# Tuning an antibody Fv against a bacterial DUF433 protein

The chemical problem at this site is that greasy and charged groups sit side by side. The target, a bacterial DUF433 domain-containing protein, presents helices and loops where aromatic rings and a methionine lie among glutamates and basic residues. A binder has to cover the nonpolar surface without stripping water from a charge and leaving it unpaired.

Target sequence: MKYVHPRYPRITIDPDVCTGKPCIRGIRFPVTSLLAYLSSGMTYEALLTEFPFLEREDILEALSFSSEMLHENFFRFKKQLNNEVFA

Starting Fv: VH: QVQLVQSGAEVKKPGSSVKVSCKASGGNFRLSAISWVRQAPGQGLEWMGGIEPILLDPNYAQKFQGRVTITADESTSTAYMELSSLRSEDTAVYYCARLQFSLVPGPRRVIWGQGTMVTVSS VL: DIQMTQSPSTLSASVGDRVTITCRASQSVYSSLAWYQQKPGKAPKLLIYKASSLQSGVPSRFSGSGSGTEFTLTISSLQPDDFATYYCQQDLFLPSTFGGGTKVEIK

None of these binders has been made or assayed, so all structures and outcomes are computed. Numbering is sequential along each chain. Binder residues carry a VH or VL label, and unlabelled residues belong to the target.

1. VH L31D/P105L changes two loops. VH Leu31 in CDR-H1 rests against Met42, while VH Pro105 in CDR-H3 lies along the helical residues Glu45, Ala46 and Thr49. Relative to the running best, here the starting Fv, the pair makes a much poorer predicted binder and is dropped. The variant cannot be placed reliably on the target. A carboxylate beside methionine and the loss of proline's rigidity are both plausible costs.

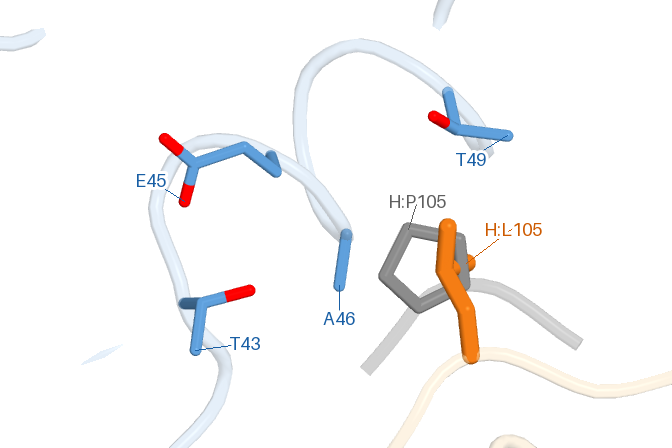
VH P105L overlaid on the earlier pose near Glu45, Ala46 and Thr49, with the old side chain gray, the new one orange and target residues blue. Only one of the repeated predictions is pictured each time, with dashes for its possible hydrogen bonds; the description keeps to bonds found in a majority of the models.

2. VH V104K replaces a CDR-H3 valine that only grazes Thr43 and Ala46. The variant is predicted to engage the target about as strongly as the running best, which stays unchanged. Lysine grazes the same two residues, so its charge can probably remain in water at the edge of the interface.

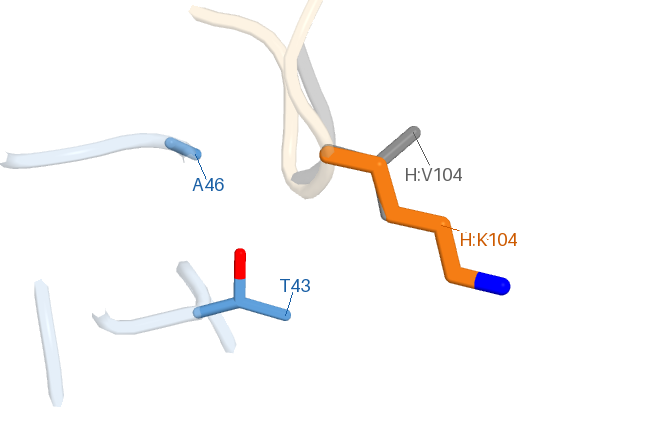
VH V104K beside Thr43 and Ala46.

3. VH F101Y/R108F alters two CDR-H3 contacts: VH Phe101 sits against Tyr37, Glu50 and Phe51, and VH Arg108 forms a salt bridge with Glu50. In this binder, the pair sharply reduces predicted binding and is discarded. No dependable binding geometry emerges. The added hydroxyl may fit badly among the rings, or Glu50 may suffer from losing its positive partner.

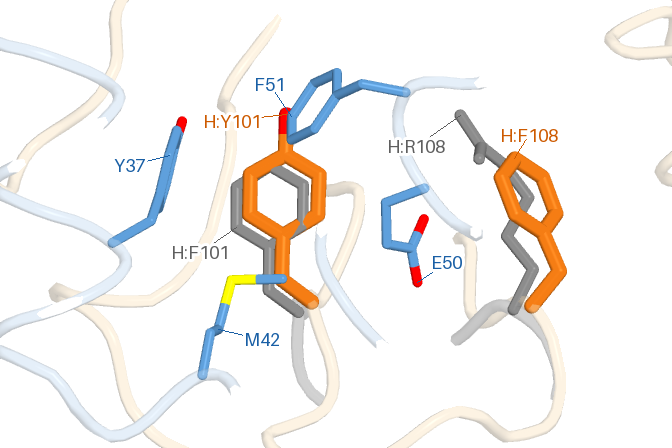
VH F101Y/R108F with Tyr37, Met42, Glu50 and Phe51.

4. VH F101L/L103F swaps an aromatic and an aliphatic side chain. VH Phe101 contacts Tyr37, Glu50 and Phe51, while VH Leu103 covers Gly41 and Met42 and hydrogen-bonds to Thr43 through its backbone. The expected effect on affinity is strongly detrimental, and the swap is not kept. The new contacts are uncertain, but since the composition is unchanged, shape at each position probably matters more than total hydrophobicity.

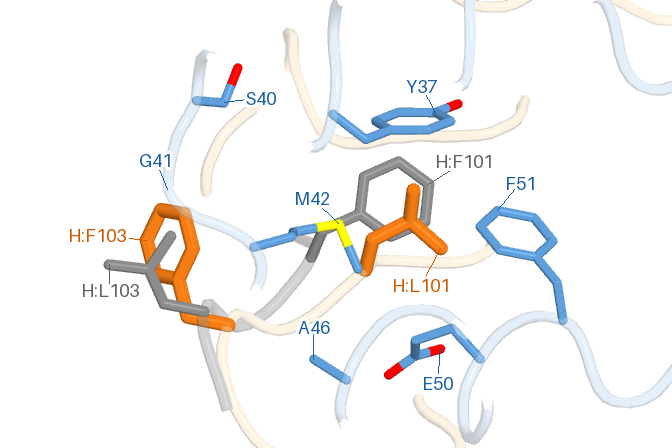
VH F101L/L103F near Tyr37, Gly41, Met42, Glu50 and Phe51.

5. VH L103G, on its own, removes the side chain covering Gly41 and Met42. With glycine in place, the Fv is predicted to bind far worse, so leucine stays. The model settles on no clear arrangement. Glycine could in principle make the same backbone hydrogen bonds to Thr43, which suggests that lost packing or a floppier loop is responsible.

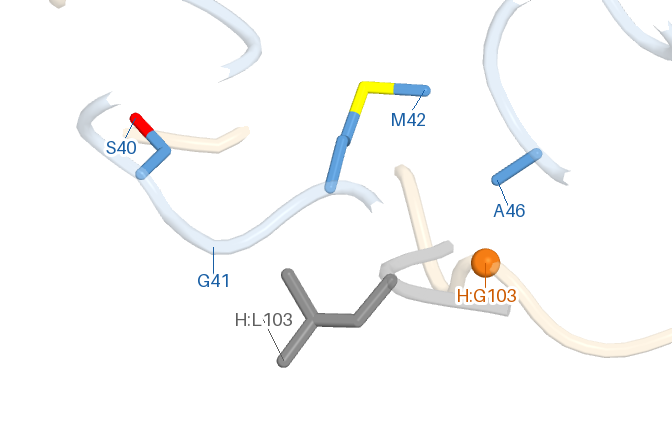
VH L103G overlaid on the earlier pose, with Ser40, Gly41, Met42 and Ala46.

6. VH F101M/P105Q replaces the ring facing Tyr37, Glu50 and Phe51, along with the proline facing Glu45, Ala46 and Thr49. The computed affinity trails that of the running best, and neither substitution is kept. The variant's placement is unreliable. Both changes trade a rigid ring for a flexible chain, which may cost more to order on binding.

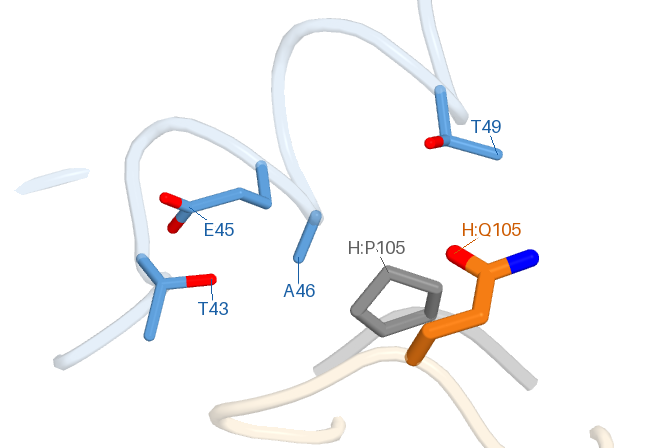
VH P105Q beside Thr43, Glu45, Ala46 and Thr49.

7. VH P58T changes a CDR-H2 proline that has no consistent contact with the target. The substitution makes the Fv a better predicted binder, and this variant becomes the running best. Threonine makes no consistent contact either, but the interface adjusts: VH Asp57 gains a hydrogen bond to Ser33, and VH Leu31 and VH Ile54 now meet Tyr37. Packing is lost between VH Glu52 and Tyr37, VH Leu55 and Ser33, and VH Pro105 and Thr49. The benefit is probably indirect, with a less constrained backbone letting neighbours settle.

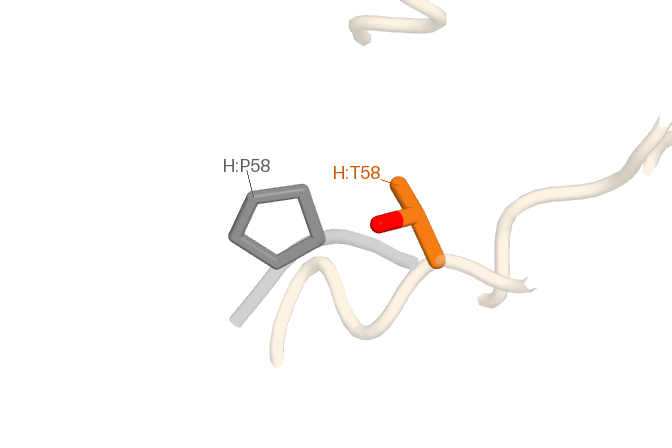
VH P58T, with no target residue close enough to be drawn.

8. VH S32Y/L103G enlarges a CDR-H1 serine that brushes Tyr37 and removes the leucine over Gly41 and Met42. The variant is predicted to engage the target far less strongly than the running best and is set aside. It has no trustworthy bound structure. Given step 5, the glycine could account for the loss, and the tyrosine evidently does not rescue it.

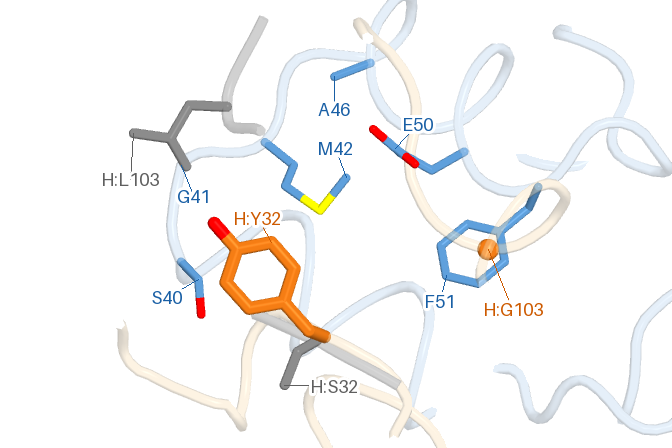
VH S32Y/L103G overlaid on the earlier pose, near Gly41, Met42, Glu50 and Phe51.

9. VH L99R/VL P95T changes one residue in each CDR3, neither in steady contact with the target. Together they boost predicted binding, and both are carried forward. VH Arg99 forms a salt bridge with Glu50 and hydrogen-bonds to its backbone, while VL Thr95 just reaches Arg28. The VH Ser102 backbone also bonds to Glu50 and VL Tyr30 meets Ile27, although the bond from VH Asp57 to Ser33 disappears. Better pairing of Glu50 is the likeliest explanation, but the two substitutions are not separated here.

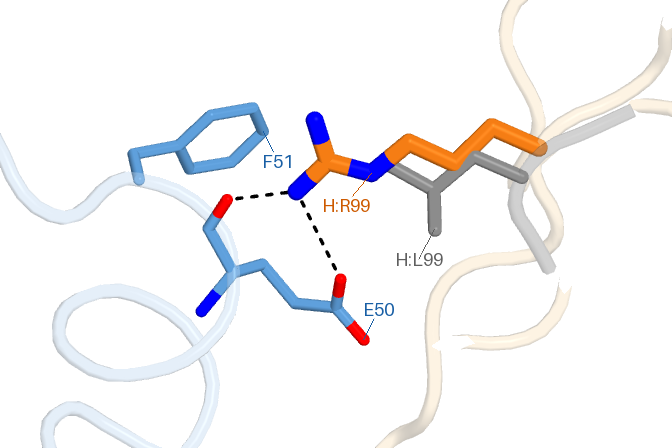
VH L99R with Glu50 and Phe51.

10. VH L31N/R99M replaces the leucine now touching Tyr37, Ser40 and Met42, and the arginine holding Glu50. The predicted effect on affinity is strongly detrimental, so the running best stands. VH Asn31 retains only Ser40, VH Met99 has no lasting contact, and both VH Glu52 and VH Ile54 let go of Tyr37. VH Arg108 picks up a salt bridge to Glu50, apparently without making up the difference. Weaker coverage of Tyr37 and the loss of VH Arg99 may both contribute.

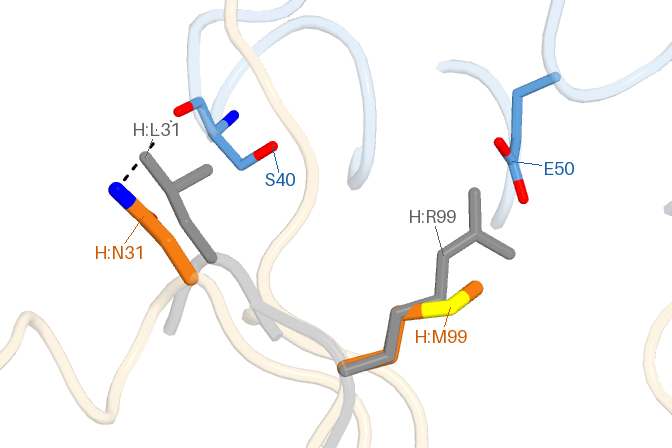
VH L31N/R99M near Ser40 and Glu50, with the old binder overlaid on the new pose.

11. VH R99P/L103R removes the arginine paired with Glu50 and puts another in place of the leucine over Gly41 and Met42. With these in place, the Fv is expected to bind far worse, and both are rejected. The binder shifts on the target and loses several contacts with Tyr37. VH Pro99 does not hold Glu50, and VH Arg103 keeps Gly41 and the backbone bonds to Thr43 but loses Met42. Positive charge seems useful only where it has a partner, and proline may also distort the loop.

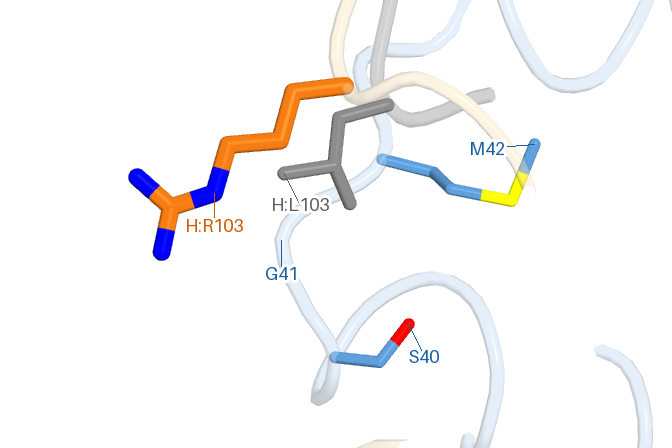
VH L103R beside Ser40, Gly41 and Met42.

12. VL S32T/L92M involves VL Ser32 in CDR-L1, which skims Pro52 and Phe53, and VL Leu92 in CDR-L3, which now rests on Phe53. The modelled affinity exceeds that of the running best, and the variant takes its place. Threonine, with its extra methyl group, sits against Pro52 and Phe53, while methionine keeps the Phe53 contact. VH Asn59 and VL Thr95 close on Arg28 and VH Pro105 regains Thr49, though VL Phe93 leaves Phe53. A snugger fit around this nonpolar target loop may explain the gain.

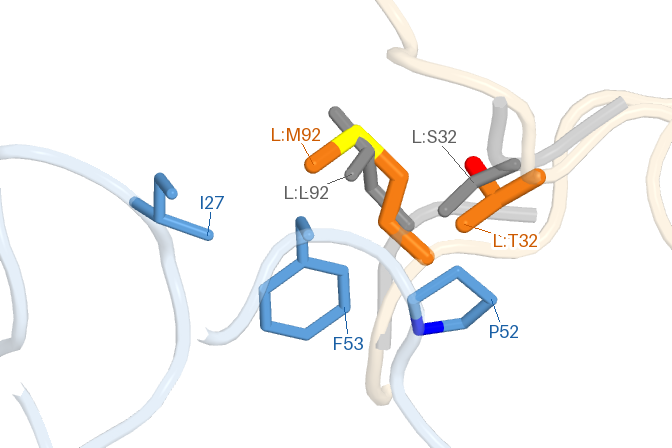
VL S32T/L92M with Ile27, Pro52 and Phe53.

13. VH A33I/VL M92L enlarges a CDR-H1 alanine with no regular target contact and restores leucine at the position touching Phe53. Relative to the running best, the result is an equivalent predicted binder, and it is not adopted. VH Ile33 finds no steady partner, VL Leu92 still meets Phe53, and VL Phe93 gains Arg28. In this background, either nonpolar side chain seems adequate at VL position 92.

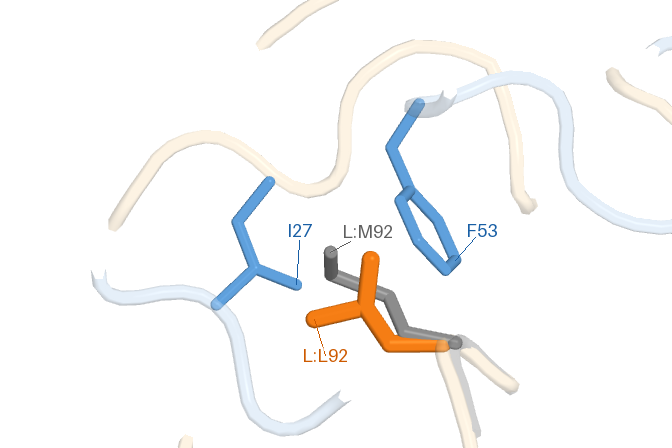
VL M92L near Ile27 and Phe53.

14. VH R109K/VL T32S changes a CDR-H3 arginine without a stable target contact and the threonine against Pro52 and Phe53. The variant is predicted to engage the target about as strongly as the running best, which is retained. Lysine conserves the charge and likewise stays unengaged. Serine only skims the two loop residues, while VL Phe93 regains Phe53, perhaps offsetting that loss.

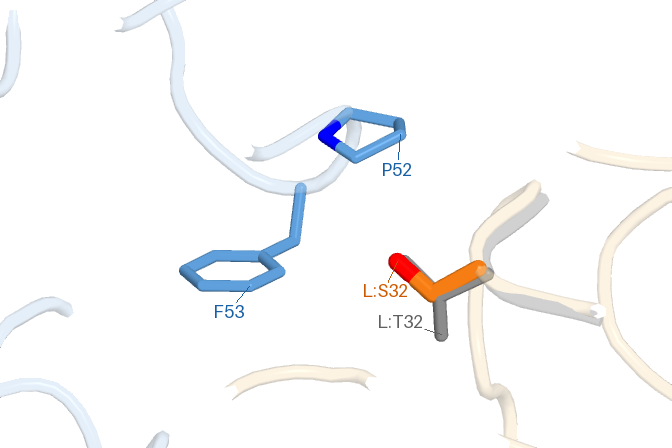
VL T32S beside Pro52 and Phe53.

15. VL T32S alone removes the methyl group from the residue contacting Pro52 and Phe53. It does not appreciably alter predicted binding, and threonine stays. The contact again becomes marginal, so that packing appears dispensable when VL Met92 is present. This points to VL L92M as sufficient for the gain in step 12. Yet step 13 tolerates its reversal alongside VH A33I, so either VL substitution may be enough.

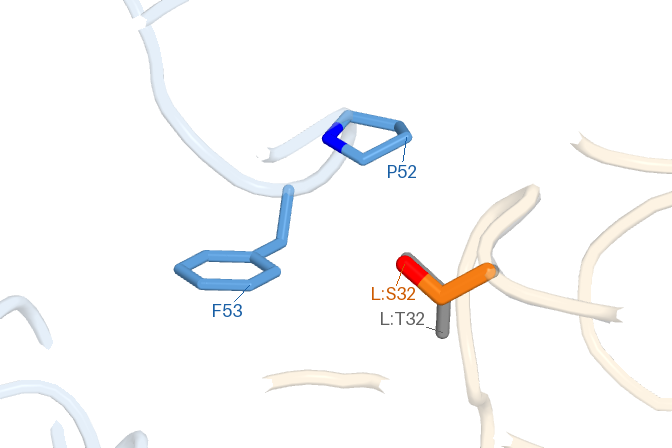
The single substitution VL T32S with Pro52 and Phe53.

16. VH L31I/V104D changes the leucine against Tyr37 and Met42 and the valine grazing Thr43 and Ala46. Essentially no effect on affinity is expected, and the running best is unchanged. VH Ile31 keeps Tyr37 but loses Met42, and VH Asp104 remains peripheral. Together with step 2, this suggests that VH position 104 accepts either charge, while VH position 31 tolerates a different nonpolar shape.

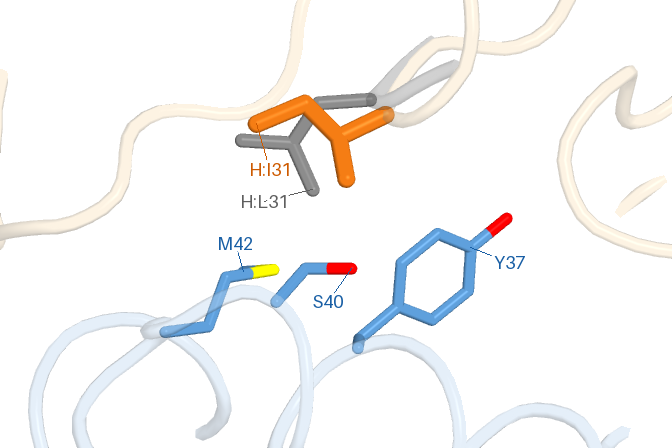
VH L31I near Tyr37, Ser40 and Met42.

The overall best is the design from step 12, carrying VH P58T/L99R and VL S32T/L92M/P95T. It is predicted to bind far better than the starting Fv, and its interface is modelled with confidence.

Final Fv: VH: QVQLVQSGAEVKKPGSSVKVSCKASGGNFRLSAISWVRQAPGQGLEWMGGIEPILLDTNYAQKFQGRVTITADESTSTAYMELSSLRSEDTAVYYCARRQFSLVPGPRRVIWGQGTMVTVSS VL: DIQMTQSPSTLSASVGDRVTITCRASQSVYSTLAWYQQKPGKAPKLLIYKASSLQSGVPSRFSGSGSGTEFTLTISSLQPDDFATYYCQQDMFLTSTFGGGTKVEIK

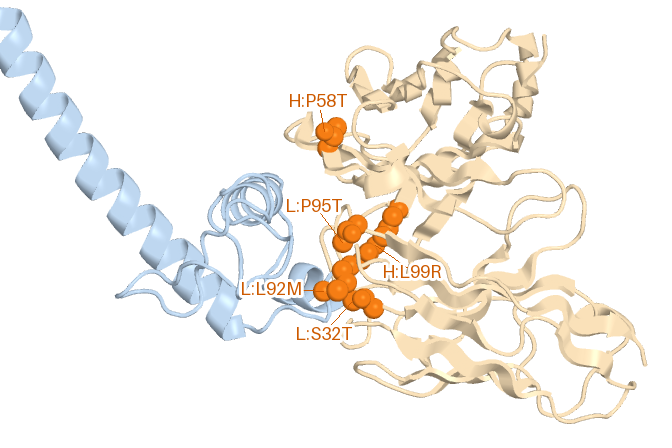
The whole final complex, with the target pale blue, the binder pale orange and side chains that differ from the start shown as orange spheres.

The predictions favor a well-fitted nonpolar core. VH Phe101 sits among Tyr37, Met42 and Phe51, VH Leu103 covers Gly41 and Met42 while its backbone bonds to Thr43, and VH Pro105 lies along the adjoining helix. Every variant that changes these residues fares worse, although only VH Leu103 is tested alone. Aliphatic side chains at VH positions 31, 54 and 55 cover the helix bearing Tyr37, which VL Phe93 also contacts. VL Tyr30, a small residue at VL position 32, and methionine or leucine at VL position 92 surround Phe53.

Around that core, the predictions favor specific polar partners: VH Arg99 for Glu50, VH Asp57 for Lys21, and VH Glu52 for Ser33 and Tyr37. They also prefer threonine to proline at VH position 58, just behind the contacts, and leave VH position 104 fairly free. They argue against glycine at VH position 103. Less certainly, because these changes come in pairs, they also argue against a larger or charged residue there, a polar residue at VH position 31, and replacing VH Arg99, VH Phe101 or VH Pro105.